# Design review: a nanobody against the Nocardia tail terminator

Target, the tail terminator from Nocardia: MPLPPYPEFDEVMRALLADIAPVVTFESDQIEPPYIYVTRVGGREDGVADNPVIDVEYVAATRAESKQLKTAGQERIRNAGNTAPGGFLIDVAEETSGGQYIPPQNRELRGVTATVRLSYRRPRA

Starting nanobody, numbered sequentially along the chain: QLQLVESGGGLVQAGGSMRLSCAASRNLIGLTIGWHRQAPGKQRELVAKIGSVFIYYADSVKGRFTISRDNTKNTVYLQMNSLKVEDTAVYYCAALDNFTLRRYWGQGTQVTVSS

This is the structural model for those sequences.
Amino acid sequence: MPLPPYPEFDEVMRALLADIAPVVTFESDQIEPPYIYVTRVGGREDGVADNPVIDVEYVAATRAESKQLKTAGQERIRNAGNTAPGGFLIDVAEETSGGQYIPPQNRELRGVTATVRLSYRRPRA
Amino acid sequence: QLQLVESGGGLVQAGGSMRLSCAASRNLIGLTIGWHRQAPGKQRELVAKIGSVFIYYADSVKGRFTISRDNTKNTVYLQMNSLKVEDTAVYYCAALDNFTLRRYWGQGTQVTVSS
Repeated sequence: MPLPPYPEFDEVMRALLADIAPVVTFESDQIEPPYIYVTRVGGREDGVADNPVIDVEYVAATRAESKQLKTAGQERIRNAGNTAPGGFLIDVAEETSGGQYIPPQNRELRGVTATVRLSYRRPRA
Repeated sequence: QLQLVESGGGLVQAGGSMRLSCAASRNLIGLTIGWHRQAPGKQRELVAKIGSVFIYYADSVKGRFTISRDNTKNTVYLQMNSLKVEDTAVYYCAALDNFTLRRYWGQGTQVTVSS
């Protein structure tokens, strides 16, 4: 039998973060803040695990609120290694850069970014 | 499927207080729940919302309204103090499922503030 596919990165990120705020894969004016915007920007499958590199933007109405949201998200990421949230077997979860302020672009919203690396396995057959 | 049932509305004098309740048909994990209101001839507006780690208030109600949640009763509350006539509206409980991004609405409860 062929192996089951790896989970999609956004499903794993939702299992980690969605109890904090909505997790979205692109911005929409139909989702008002706060929300967490996630984008896969790299990484590869290596036969044992998928190893995405994910940009995470914690978006809120103020910079202080976005930092509070990021702090909650960072704690979830820091504690996710060697766990199975939502049934997704996560070997490694780490923030590889974070706390970057995104300068205003004539928007009401404020974002704080981080880059996260995950390593997770295929679901069991 | 998520069902939301509001209660607690009615008539109150200006300066008074009222508490609205919204009972959800499931636990509140992964939900962003809040209150919107719609006054006659106006568009529905967000009043307050609450998640597991954040609370948001519209500027017009900050300091007067308090949103809270009781996870053991699957219920969200809106405590409304120092009520003004302009707070008169139908108040709707609304939930966003943080996983699916699907929105759910209650049927609304009337709040009338008399002078």

All structures and binding changes were computational predictions rather than laboratory measurements.

## 1. Binder positions 30 and 101

What p.Gly30Ile + p.Leu101Gln did, basically, was reduce predicted binding. In the binder, Gly30 of CDR1 had grazed target Ala18 and Asp19, while Leu101 of CDR3 had rested against target Val24. The variant could not be placed reliably, so crowding at position 30 and loss of hydrophobic contact at 101 were only possible explanations. The starting design remained the template.

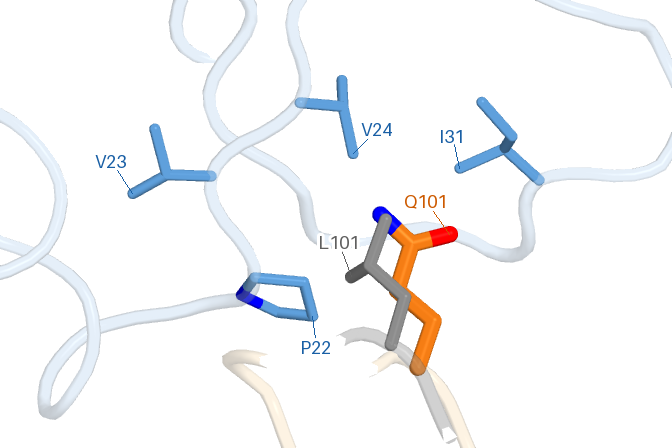
The p.Leu101Gln substitution, with the old side chain gray, the new one orange, and target Pro22, Val23, Val24 and Ile31 blue. Throughout, dashed lines are the polar contacts of just the one model drawn; the discussion ignores those that don't recur across predictions.

## 2. Binder positions 30 and 99

The p.Gly30Ser + p.Phe99Tyr variant looked like an improvement in the prediction. Binder Ser30 stayed marginal, and Tyr99 kept the aromatic contact with target Arg14 and Ala18, though without the backbone hydrogen bond to Arg14. Binder Asn98 gained a backbone-to-backbone hydrogen bond with target Val23, suggesting a better-seated CDR3. Neither substitution could be credited alone, and both entered the template.

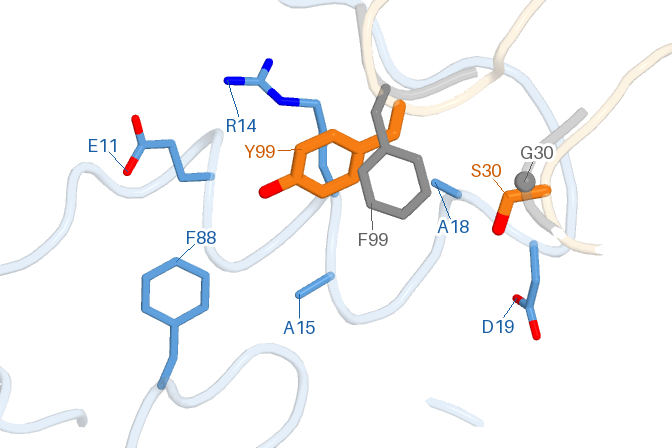
The p.Gly30Ser + p.Phe99Tyr substitutions with target Arg14, Ala15, Ala18 and Asp19.

## 3. Binder position 52

With the template as the baseline, p.Ser52Ile kept predicted affinity about level. In CDR2, serine's hydrogen bond to the backbone of target Asp19 gave way to isoleucine packing against target Asp19 and Ile20. One contact may have offset the other, and the template kept serine.

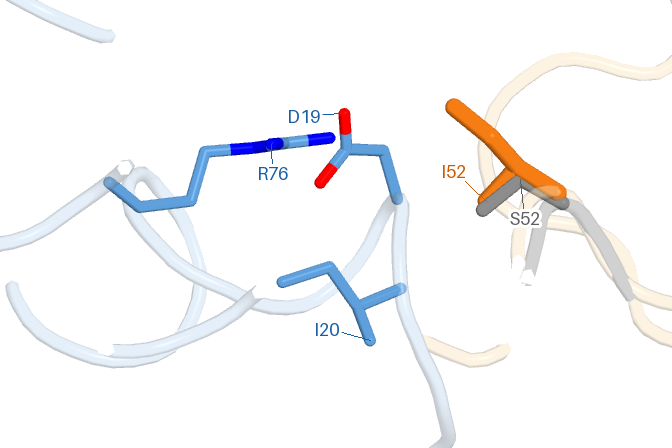
The p.Ser52Ile substitution with target Asp19, Ile20 and Arg76.

## 4. Binder position 98

What p.Asn98Thr did was sharply reduce predicted binding. Binder Asn98 had hydrogen-bonded to the backbone of target Ala18, nestled against target Ala18, Ala21 and Pro22, and paired its backbone with target Val23. The variant had no dependable binding arrangement. Shorter, branched threonine probably could not reproduce the amide's fit, and asparagine stayed.

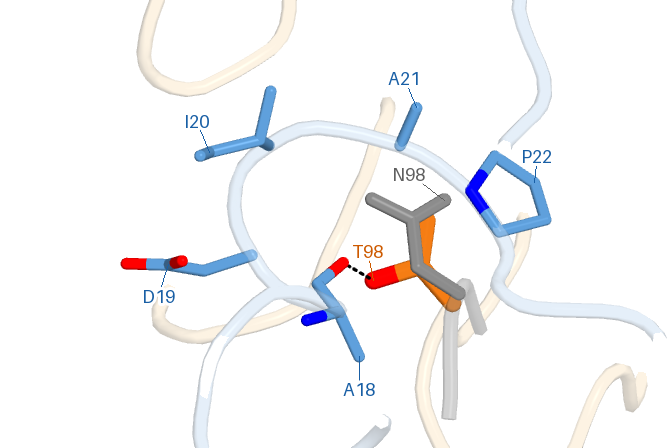
The p.Asn98Thr substitution with target Ala18 through Pro22.

## 5. Binder positions 30 and 54

As modelled, p.Ser30Ala + p.Phe54Leu looked like a step forward. Binder Ala30 settled against target Ala18, which serine had only brushed. In CDR2, Phe54 had contacted target Ala21 and Pro34; leucine gave up Ala21, kept Pro34 and reached Glu65, Gln68 and Leu69 on a target helix. Better nonpolar fit at either site could have explained the gain, and both substitutions were carried forward.

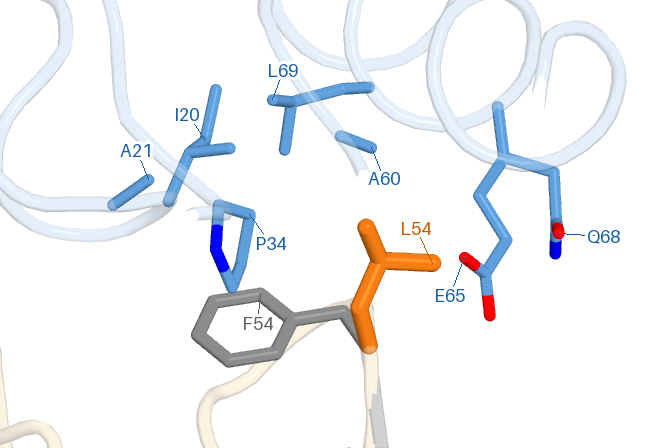
The p.Phe54Leu substitution with target Ala21, Pro34, Glu65, Gln68 and Leu69.

## 6. Binder positions 54 and 103

Relative to the template, p.Leu54Ile + p.Arg103Lys lowered predicted affinity. Binder Ile54 met the same target residues as leucine. In CDR3, Arg103 had only skimmed target Ile31 in this template, and lysine made no lasting contact. Binder Asn98 also lost its backbone bond to target Val23, which may have mattered but could not be traced to either substitution. Neither was kept.

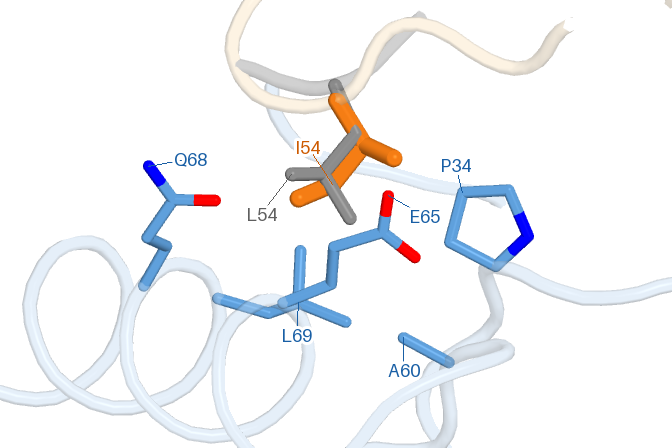
The p.Leu54Ile substitution with target Pro34, Glu65, Gln68 and Leu69.

## 7. Binder position 56

Basically, p.Tyr56Glu left predicted binding as it was. Tyr56 of CDR2 had made no consistent contact, while glutamate put a negative charge near target Glu65. Binder Ala30 gained a backbone hydrogen bond to target Asp19, and binder Ser52 packed against that residue, but CDR3 lost its backbone bonds to target Val23 and Arg14. These effects may have cancelled, and the template was unchanged.

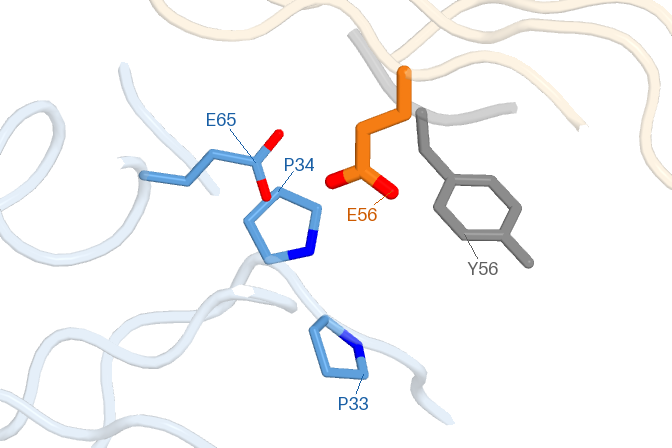
The p.Tyr56Glu substitution with target Pro33, Pro34 and Glu65.

## 8. Binder positions 30 and 98

The p.Ala30Arg + p.Asn98Tyr variant looked like a large step backward in the prediction. Binder Arg30 reached target Asp19 as well as Ala18, and binder Tyr98 spread across target Ala18 through Pro22. However, CDR3 lost its hydrogen bonds to target Arg14, Ala18 and Val23, and binder Leu101 left target Pro22. Broader packing apparently could not replace those interactions, and the pair was dropped.

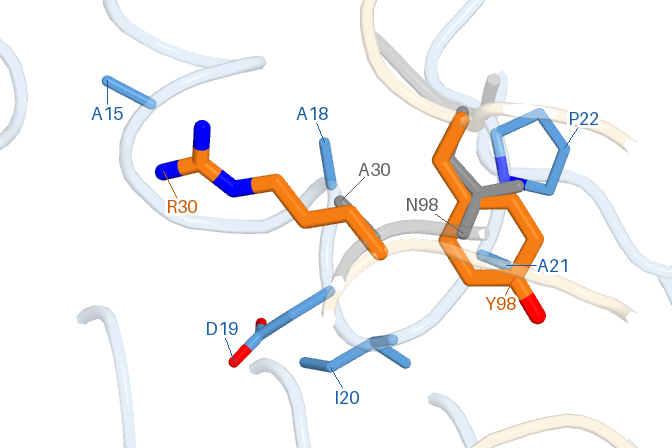
The p.Ala30Arg + p.Asn98Tyr substitutions with target Ala15 and Ala18 through Pro22.

## 9. Binder position 52

Against the template, p.Ser52Gly raised predicted affinity. Serine's hydrogen bond to the backbone of target Asp19 was replaced by a direct bond between the backbones of binder Gly52 and target Ile20. Being small and flexible, glycine plausibly let CDR2 approach more closely. It joined the template.

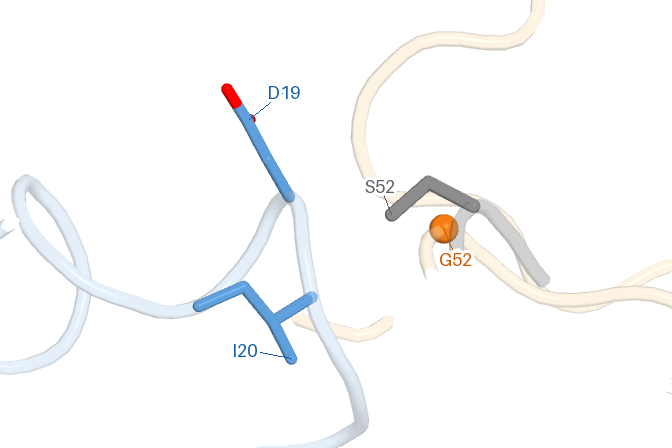
The p.Ser52Gly substitution with target Asp19 and Ile20.

## 10. Binder positions 96 and 98

What p.Leu96Ile + p.Asn98Trp did was greatly weaken predicted binding. In CDR3, Ile96 lost leucine's contacts with target Pro22 and Ile31, while Trp98 lay against target Ile20 through Pro22 without asparagine's hydrogen bonds.

The binder shifted. Its Val53 gained a backbone bond with target Ile20 and contact with target Ala72, and its Tyr99 reached target Pro22. Meanwhile, its Ala30 left target Ala18, and its Lys49 lost target Glu32 and Pro33. The new contacts seemed poor compensation, and the template stood.

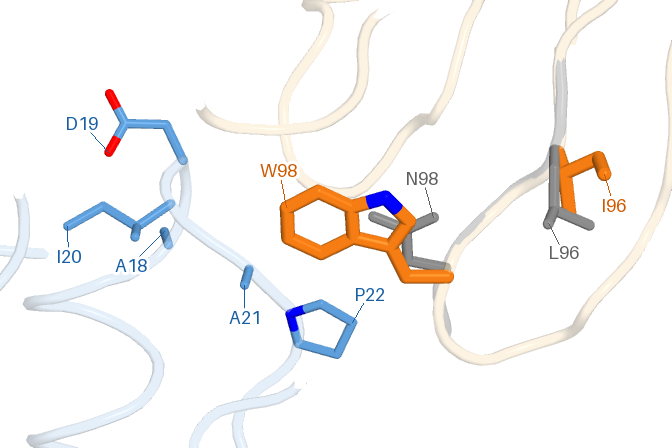
The p.Leu96Ile + p.Asn98Trp substitutions with target Ala18 through Pro22, the old binder laid onto the new pose.

## 11. Binder positions 49 and 98

As modelled, p.Lys49Asn + p.Asn98Tyr looked like a major setback. Lys49 of CDR2 had formed a salt bridge with target Glu32 and a hydrogen bond to the backbone of target Pro33. Removing that charge together with the binder's Asn98 amide plausibly cost two anchors, although no trustworthy placement emerged to show it. Neither substitution was retained.

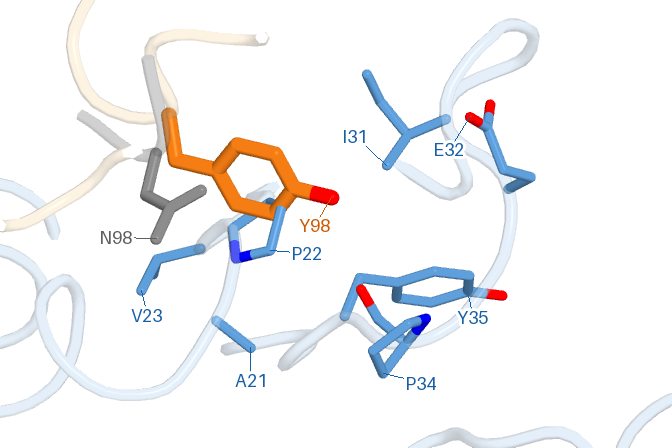
The p.Asn98Tyr substitution with target Ala21, Pro22, Val23 and Glu32, the variant laid onto the earlier design's pose.

## 12. Binder positions 52 and 99

With the template as the baseline, p.Gly52Ser + p.Phe99 restoration, written p.Tyr99Phe, lowered predicted affinity steeply. Binder Ser52 again bonded to target Asp19 instead of Ile20, and binder Lys49 lost its salt bridge with target Glu32. Binder Phe99 kept tyrosine's contacts and added target Ala15. The visible losses thus lay in CDR2, though a role for the tyrosine hydroxyl could not be excluded. The template kept Gly52 and Tyr99.

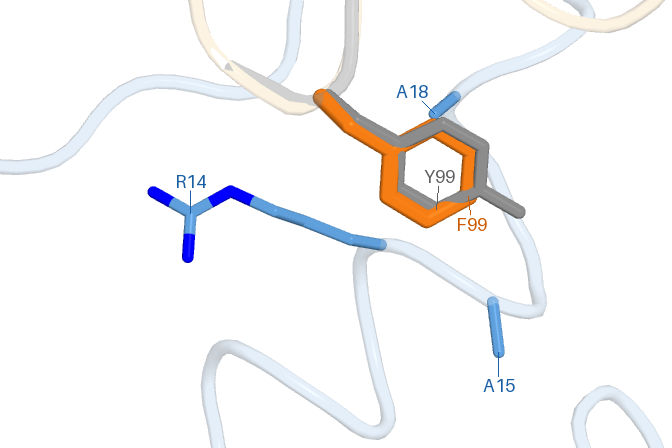
The p.Tyr99Phe substitution with target Arg14, Ala15 and Ala18.

## 13. Binder position 51

What p.Gly51Asn did was reduce predicted binding. Gly51 of CDR2 had lightly touched target Ile20, whereas asparagine hydrogen-bonded to that residue's backbone and leaned against target Ala21. These added contacts did not explain the decline. Glycine stayed.

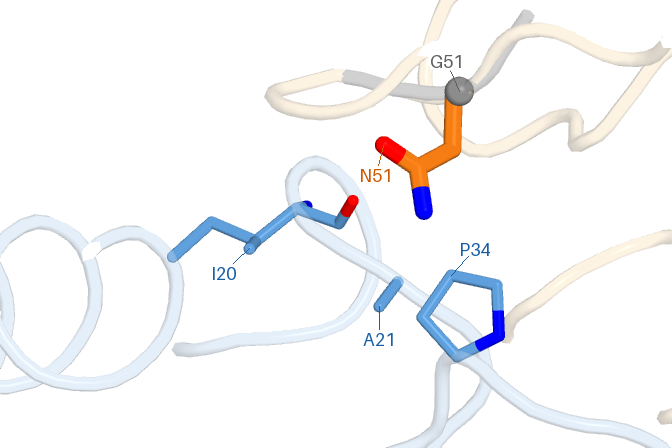
The p.Gly51Asn substitution with target Ile20, Ala21 and Pro34.

## 14. Binder positions 98 and 99

The p.Asn98Arg + p.Tyr99Trp variant looked far worse in the prediction. Binder Asn98 and Tyr99 had tied CDR3 to target Arg14, Ala18 and Ala21 through Val23. The larger replacements may not have fitted there, but the complex was too uncertain to interpret. Both were set aside.

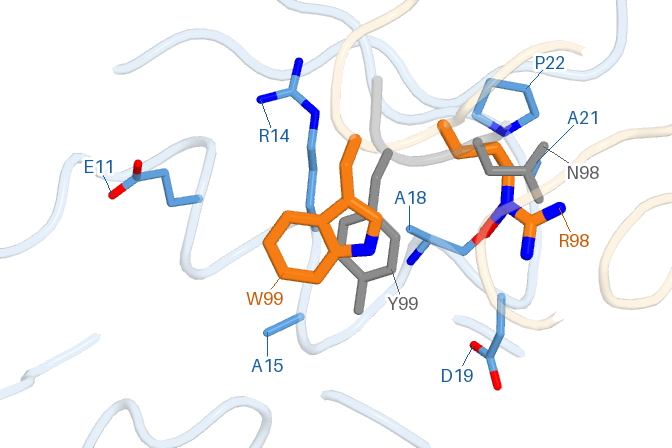
The p.Asn98Arg + p.Tyr99Trp substitutions with target Arg14, Ala18, Ala21 and Pro22.

## 15. Binder positions 30 and 52

Compared with the template, p.Ala30Gly + p.Gly52Ala lowered predicted affinity. Binder position 30 lost the methyl group that had met target Ala18. Position 52 gained one, lost its backbone bond to target Ile20, and only grazed target Asp19 and Ile20. Either change could have loosened the fit, and neither was kept.

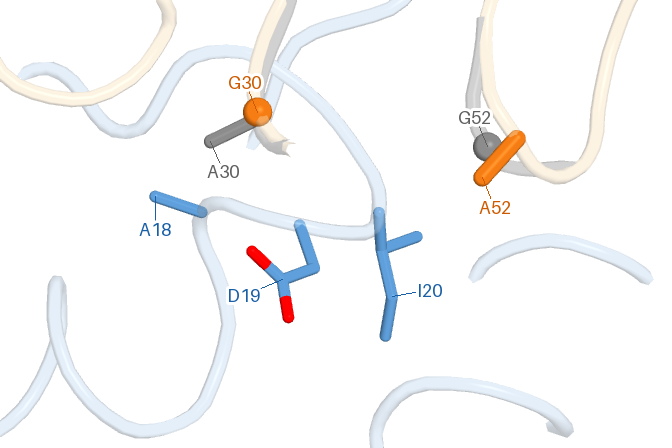
The p.Ala30Gly + p.Gly52Ala substitutions with target Ala18, Asp19 and Ile20.

## 16. Binder positions 98 and 103

Basically, p.Asn98Ile + p.Arg103Gln cut predicted binding severely. In this template, binder Arg103 had formed a salt bridge with target Glu32 and a hydrogen bond to the backbone of target Gln30. Glutamine lacked the charge, and isoleucine lacked asparagine's hydrogen-bonding side chain. Either loss may have contributed, but the variant could not be positioned with confidence. The template was unchanged.

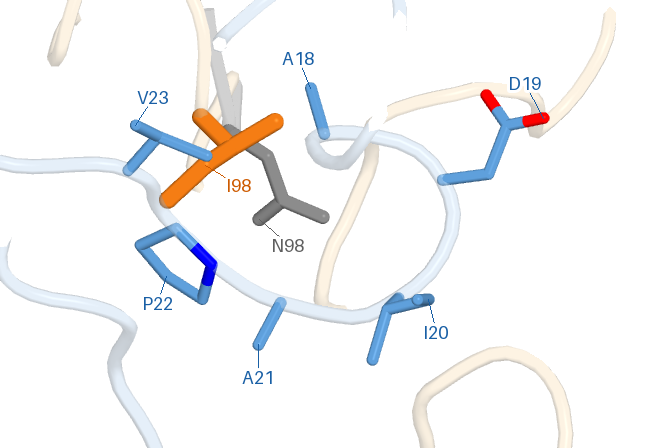
The p.Asn98Ile substitution with target Ala18 through Val23, the variant laid onto the earlier design's pose.

## The best design and what the predictions favored

The highest-ranked design was variant 9: QLQLVESGGGLVQAGGSMRLSCAASRNLIALTIGWHRQAPGKQRELVAKIGGVLIYYADSVKGRFTISRDNTKNTVYLQMNSLKVEDTAVYYCAALDNYTLRRYWGQGTQVTVSS

It differed from the start by p.Gly30Ala + p.Ser52Gly + p.Phe54Leu + p.Phe99Tyr. Its predicted binding was far better, and its interface was modelled with confidence.

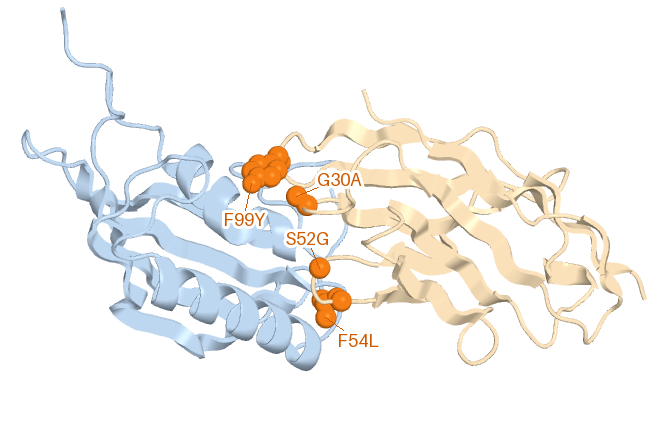
The whole final complex, with the target pale blue, the binder pale orange and side chains differing from the start as orange spheres.

The predictions favored a binder that hydrogen-bonded closely along the target backbone from Ala18 to Val23. Binder Asn98 appeared central: every variant replacing it fared far worse, although only threonine was tested alone. Glycine was preferred at binder positions 51 and 52, where larger side chains brought no benefit.

Around that core, the favored binder had small Ala30 against target Ala18, aromatic Tyr99 against target Arg14 and Ala18, and aliphatic Val53 and Leu54 against the target helix at Gln68 and Leu69. Its hydrophobic Leu96 and Leu101 covered target Pro22 and Ile31, while its positive Lys49 and Arg103 paired with target Glu32. These preferences were less certain because they rested on modelled contacts and paired substitutions.

The predictions argued against replacing binder Asn98, enlarging the two CDR2 glycines or, more tentatively, removing the positive charges facing target Glu32. Extra packing bought at the cost of hydrogen bonds to the target backbone was not rewarded.